The starting design is a 65-residue, three-helix minibinder against the bacterial pyruvoyl-dependent arginine decarboxylase AaxB.

Target sequence: MSATQAGGRGGMRIQVAAGAGQGPTELAAFDAALQAVGVSNYNLLRLSSVIPPGSLVTVLPQPLSPPGAWGDRLYVVAAEARTGVLWDHVWAGIGWIQDPHAGHGLFVEHEGHSEAKVRSDIELSLAALRKSRGAVGAAMGEAQIVTSGAVCTDQPVCALVVAVFATEPWGLSQRDLAAVTALAEPAVARR

Starting design: MAALHALYQSFDPAEPGGYRRLARAMRRFRRGVLRRARRYGISADSPAVRYIEESIEQDLWDFAQ

The binder's second and third helices cradle the target helix running from D176 to A184, while its N-terminal backbone hydrogen-bonds to target E185. Farther along helix 3, binder W61 reaches the target loop at S65 to P67. All structures and binding outcomes here are model predictions, and experiments might show otherwise.

## Mutant 1: H5R

Binder H5, in helix 1, has no steady target contact. Does the H5R mutant bind more tightly than the starting design?

No, predicted binding is essentially unchanged. Arginine finds no lasting partner either, and H5 stays.

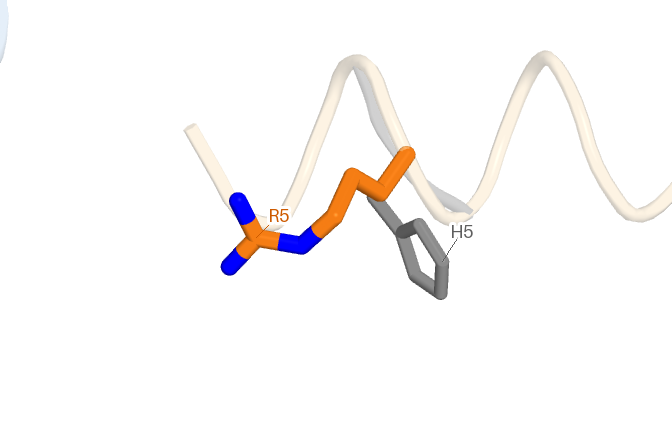
H5R, with the old side chain gray and the new one orange; target residues, blue in other close-ups, are too distant to appear. Dashes in these pictures mark polar contacts in a single prediction; the description keeps to bonds found in a majority of the models.

## Mutant 2: F29W

Binder F29, in helix 2, rests against target A184. Would you expect F29W to push affinity up or down?

Down, the model predicts, and it cannot place the mutant reliably. The larger ring may not fit against the target helix.

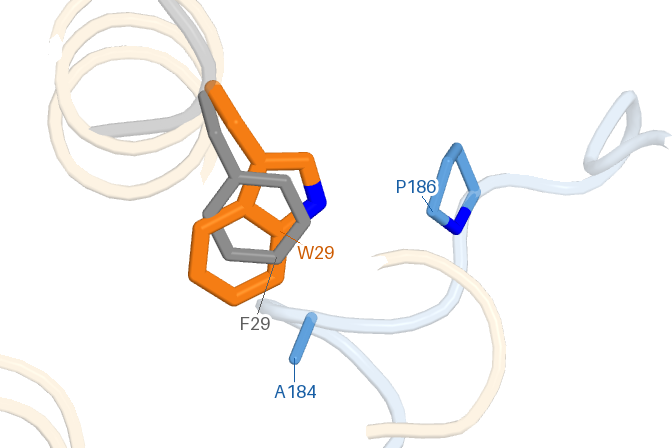
F29W overlaid on the earlier pose, near target A184 and P186.

## Mutant 3: H5N/W61G

Binder H5 has no steady partner, while W61 lies against target Q15 and S65 to P67. What happens to binding with H5N/W61G?

Predicted binding deteriorates, and no dependable pose emerges. Glycine removes a broad ring and tends to destabilize helices, making it the likelier cause, though neither edit is tested alone.

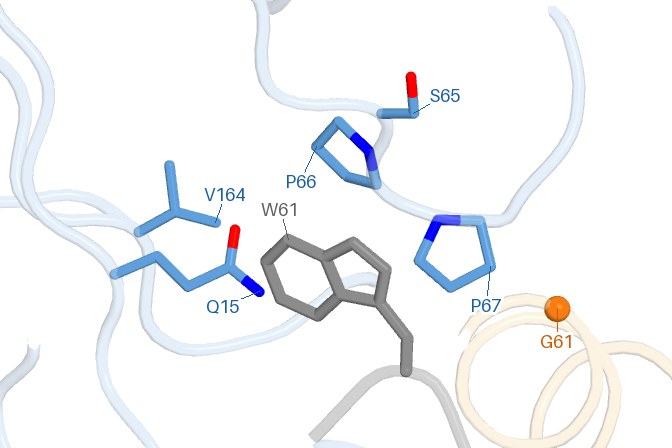
W61G overlaid on the earlier pose, near target Q15 and S65 to P67.

## Mutant 4: Y51Q

Binder Y51, in helix 3, nestles against target P169, L172 and V180. Is Y51Q deleterious to binding?

Yes, it is predicted to be, and the pose becomes uncertain. Flexible, polar glutamine probably covers this nonpolar patch less well than a ring.

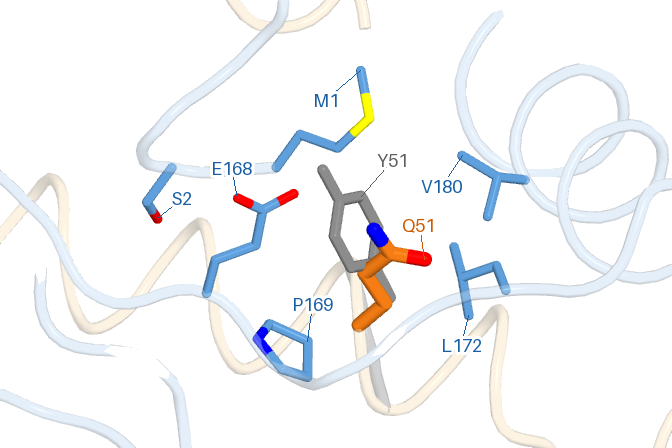
Y51Q overlaid on the earlier pose, near target P169, L172 and V180.

## Mutant 5: I52L

Binder I52, in helix 3, sits against target V180, L183 and A184. What consequence do you predict for target engagement with I52L?

Computed engagement is weaker, with no settled pose. Leucine matches isoleucine in size but branches differently, suggesting that shape matters here.

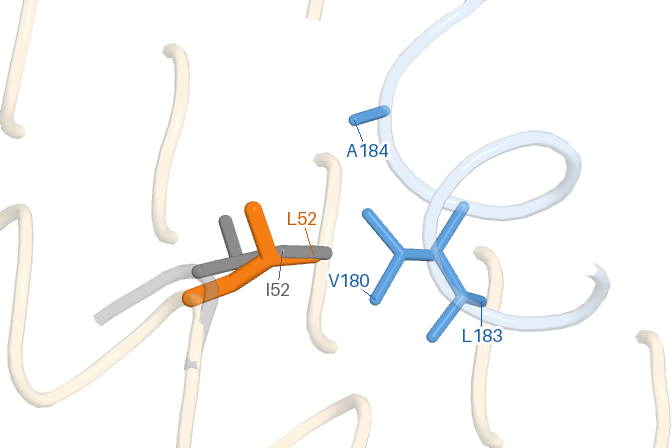
I52L overlaid on the earlier pose, near target V180, L183 and A184.

## Mutant 6: D59Y

Binder D59, in helix 3, only grazes target S2. Does the D59Y mutant bind more tightly than the starting design?

Yes, predicted binding is far tighter, and this becomes the current lead. Y59 merely brushes target S65 to P67, but the pose shifts: binder H5 meets target P67, and binder Y8 hydrogen-bonds to target S65. Binder M1 trades contact with target A184 for a backbone hydrogen bond to E185. The gain may come largely from this reseating.

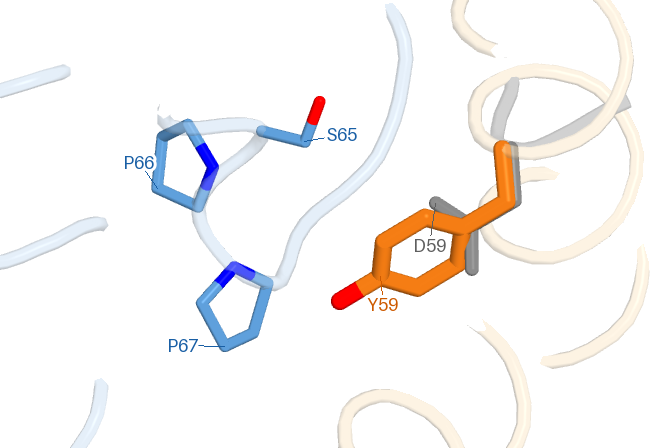
D59Y, with the old binder overlaid on the new pose, near target S65 to P67.

## Mutant 7: Y40R

Binder Y40, in helix 2, leans on target A182 and L183. Does Y40R push affinity up or down?

Neither, it seems from the prediction, so the current lead stands. Arginine only skims those residues, while binder A37 gains contact with target L183, perhaps compensating.

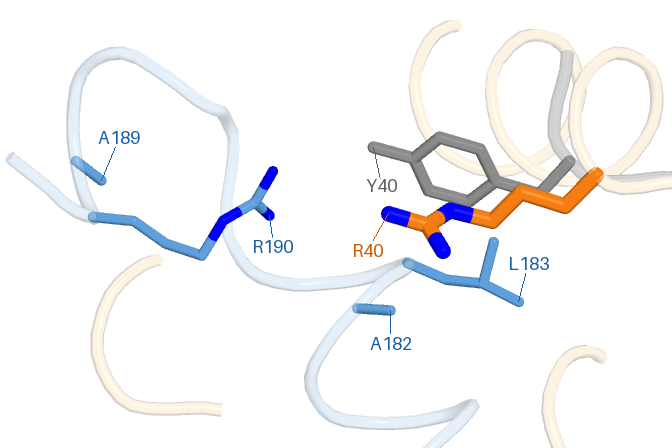
Y40R near target A182, L183, A189 and R190.

## Mutant 8: Q58V

In the current lead, Q58 of helix 3 hydrogen-bonds to target Y42 and touches A69. What happens when the binder carries Q58V?

Binding is expected to deteriorate. Valine contacts target A69 and W70, but its side chain cannot hydrogen-bond, which this site seems to reward.

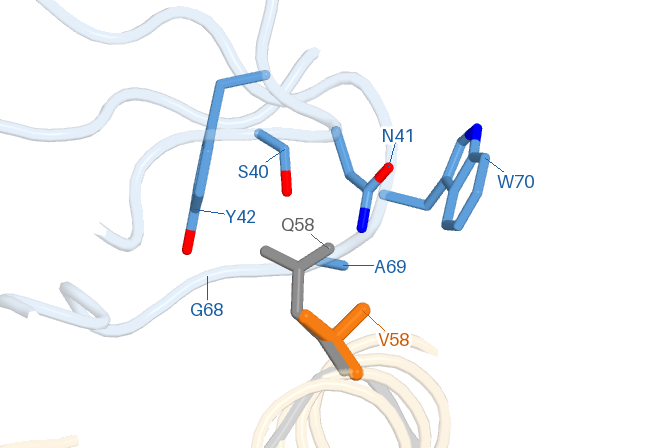
Q58V near target Y42, A69 and W70.

## Mutant 9: A2R/Y51E

The backbone of binder A2, in helix 1, hydrogen-bonds to target E185. Binder Y51 now adds target A69 and a hydrogen bond with D72 to its earlier contacts. Is A2R/Y51E deleterious?

Yes, severely so in the model, which finds no trustworthy pose. Glutamate would put a negative charge beside target D72 and a nonpolar patch, although A2R may share the blame.

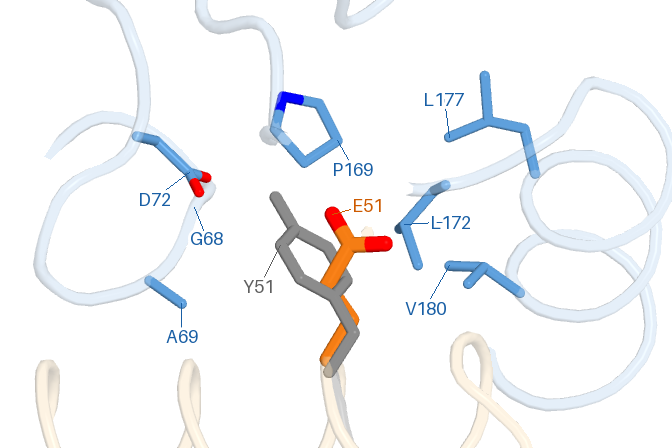
Y51E overlaid on the earlier pose, near target D72, P169, L172 and V180.

## Mutant 10: I52E

Binder I52 still meets target V180, L183 and A184. What do you predict I52E does to engagement?

Modelled engagement weakens. Glutamate hardly reaches those residues, and the binder's first three residues lose their backbone hydrogen bonds to target E185. A charge probably suits this greasy surface poorly.

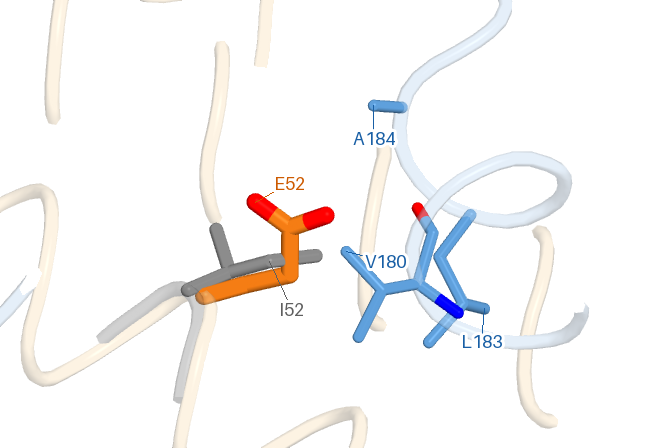
I52E near target V180, L183 and A184.

## Mutant 11: I52T

Threonine now replaces the same isoleucine facing the target helix. Does the I52T mutant bind more tightly than the current lead?

No; predicted binding is far weaker, and the placement is unreliable. Threonine branches like isoleucine but is smaller and polar, so branching alone appears insufficient.

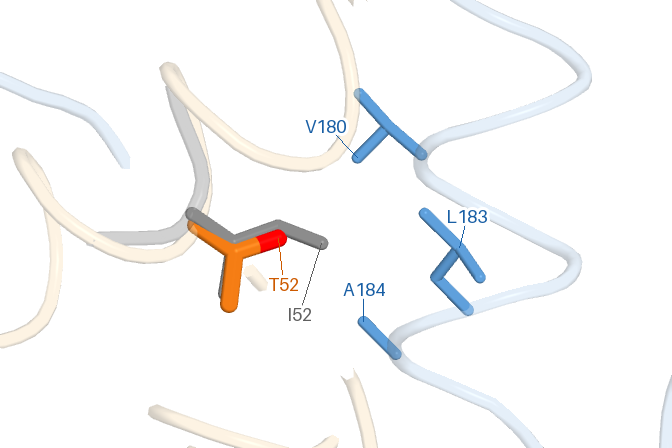
I52T overlaid on the earlier pose, near target V180, L183 and A184.

## Mutant 12: Y40R/D62E

Binder Y40 contacts target A182 and L183, while binder D62, late in helix 3, just grazes target S65. Would you say Y40R/D62E moves affinity up or down?

Up, by the prediction, and both edits enter the current lead. R40 rests on target A182, and E62 hydrogen-bonds to target S65, which loses its bond to binder Y8. Binder Q58 gains a hydrogen bond to the target's W70 backbone, and binder A37 meets target L183. Since Y40R alone is neutral, glutamate's longer reach probably explains the gain, though the edits could cooperate.

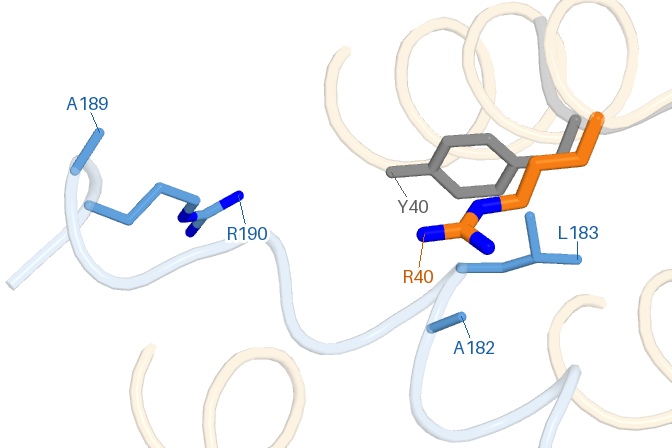
Y40R in the double mutant, near target A182, L183, A189 and R190.

## Mutant 13: R36Y

Binder R36, in helix 2, lies along target L183 and P186 and hydrogen-bonds to the L183 backbone, close to the like-charged target R190. What happens to binding with R36Y?

Computed binding deteriorates sharply, leaving no reliable pose. Arginine's reach and hydrogen bond probably outweigh any charge repulsion.

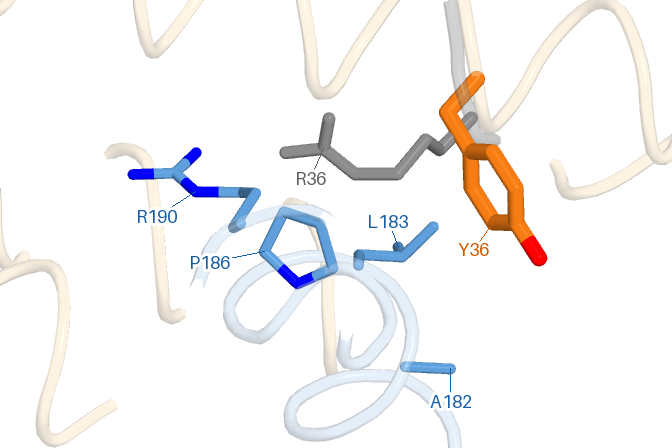
R36Y overlaid on the earlier pose, near target L183, P186 and R190.

## Mutant 14: I52F

Binder I52 remains against target V180, L183 and A184. Is I52F deleterious to binding?

Yes, according to the model. Phenylalanine keeps those partners, and binder R36 and Q58 gain contacts with target E185 and G68, respectively. However, the binder's N-terminal hydrogen bonds to target E185 disappear, perhaps because the extra bulk alters the seating.

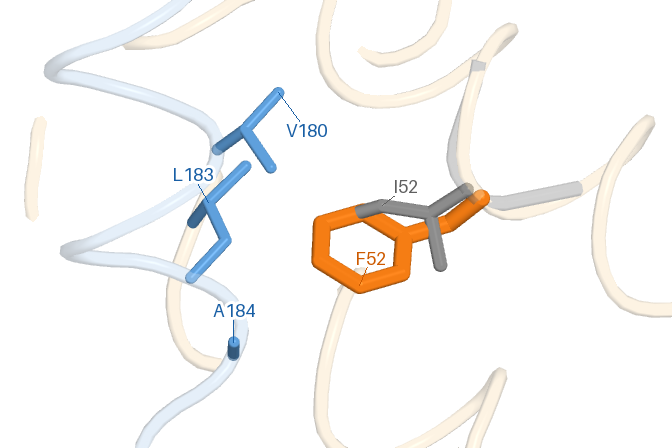
I52F near target V180, L183 and A184.

## Mutant 15: Q58N

Binder Q58 touches target A69 and hydrogen-bonds to Y42 and the W70 backbone. What consequence do you predict for Q58N?

Predicted engagement is stronger, and the edit joins the current lead. N58 hydrogen-bonds instead to target N41 and the G68 backbone, while binder S55 and Y59 settle against target G68 and P67, respectively. The shorter amide may let helix 3 approach the loop while staying hydrogen-bonded.

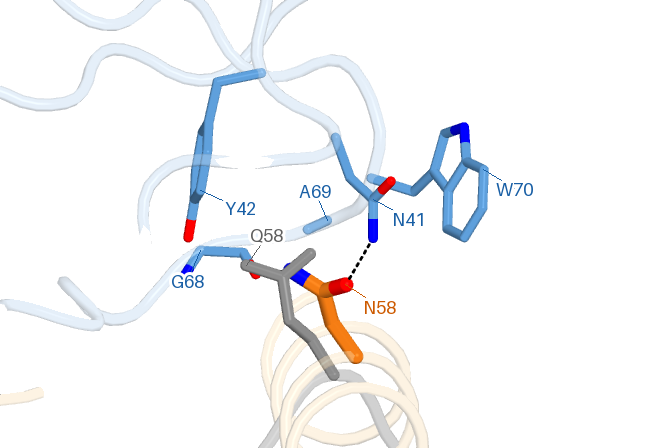
Q58N near target N41, Y42, G68 and W70.

## Mutant 16: S55E

Binder S55, in helix 3, sits against target G68. Does the S55E mutant bind more tightly than the current lead?

No; modelled binding is far weaker. Glutamate finds no steady partner, the pose shifts, and binder M1, H5 and Y8 lose their packing against target P67 and S65. There is probably too little room for a long, charged side chain.

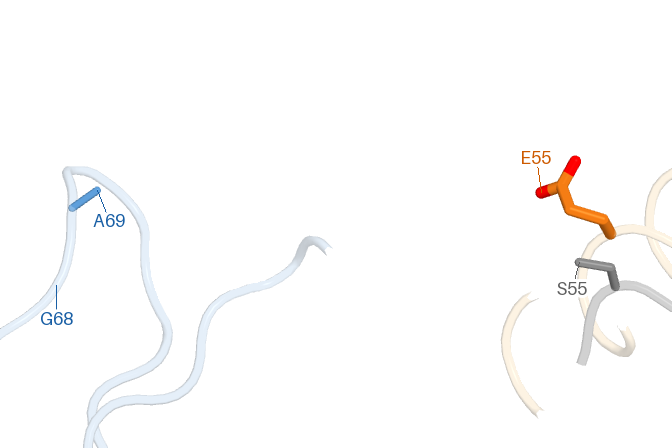
S55E near target G68 and A69.

## Mutant 17: Y51H/Y59W

Binder Y51 touches target A69, P169, L172 and V180 and hydrogen-bonds to D72. Binder Y59 contacts target S65 and P67, hydrogen-bonding to the S65 backbone. Does Y51H/Y59W push affinity up or down?

Predicted affinity goes down. H51 loses target A69 and D72, and binder I52 loses target A184. W59 hydrogen-bonds to the target backbone at S65 and P66, and binder H5 and N58 gain contacts, yet these do not compensate. The smaller ring at 51 may be responsible, but neither edit is isolated.

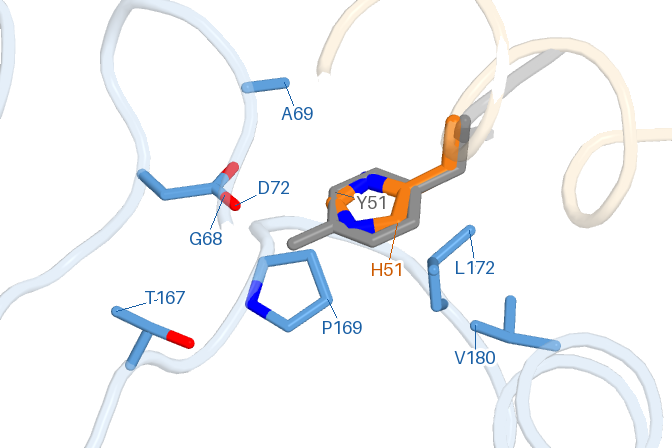
Y51H near target A69, D72, P169, L172 and V180.

## Mutant 18: F29V

Binder F29 still rests on target A184. What happens when the binder carries F29V?

Binding is predicted to deteriorate greatly. Valine makes no steady target contact, and although binder N58 gains target Y42 and A69, binder M1 and Y59 lose target P67 and S65, respectively. With tryptophan also unfavorable, phenylalanine's size seems to fit best.

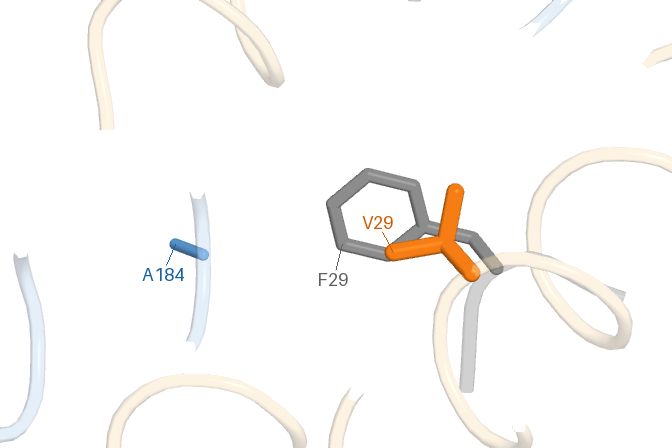
F29V near target A184.

## What the predictions favor

The best design carries Y40R/Q58N/D59Y/D62E. It is predicted to bind far better than the start, with a confidently modelled interface.

Final design: MAALHALYQSFDPAEPGGYRRLARAMRRFRRGVLRRARRRGISADSPAVRYIEESIENYLWEFAQ

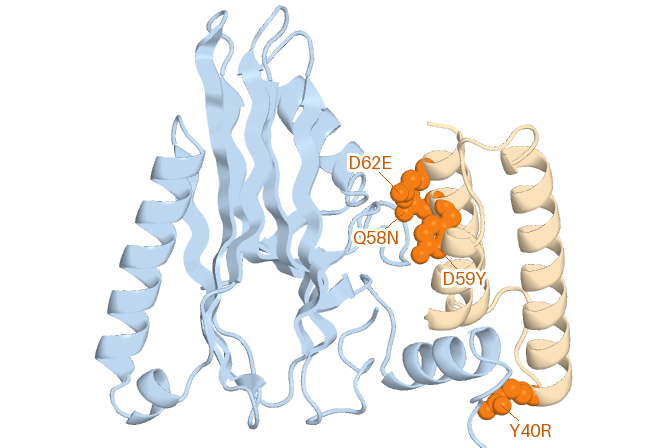
The final complex, with the target pale blue, the binder pale orange and the changed side chains as orange spheres.

Against the target helix around V180 to A184, the predictions favor closely fitted nonpolar side chains: phenylalanine at binder position 29 and isoleucine at 52. Beside them, binder R36 and Y51 combine packing with hydrogen bonds to target L183 and D72, respectively, and the binder's N-terminal backbone holds target E185. Binder position 40 accepts tyrosine or arginine.

Against the target loops around N41 and S65 to W70, they favor a binder with small serine at 55, a short amide at 58, tyrosine at 59 and probably glutamate at 62. They argue against resizing 29, reshaping 52 or making it polar, putting tyrosine at 36, giving up the ring at 51 or the hydrogen bonding at 58, and placing glutamate at 55. The tryptophan at 61 is probably also worth keeping.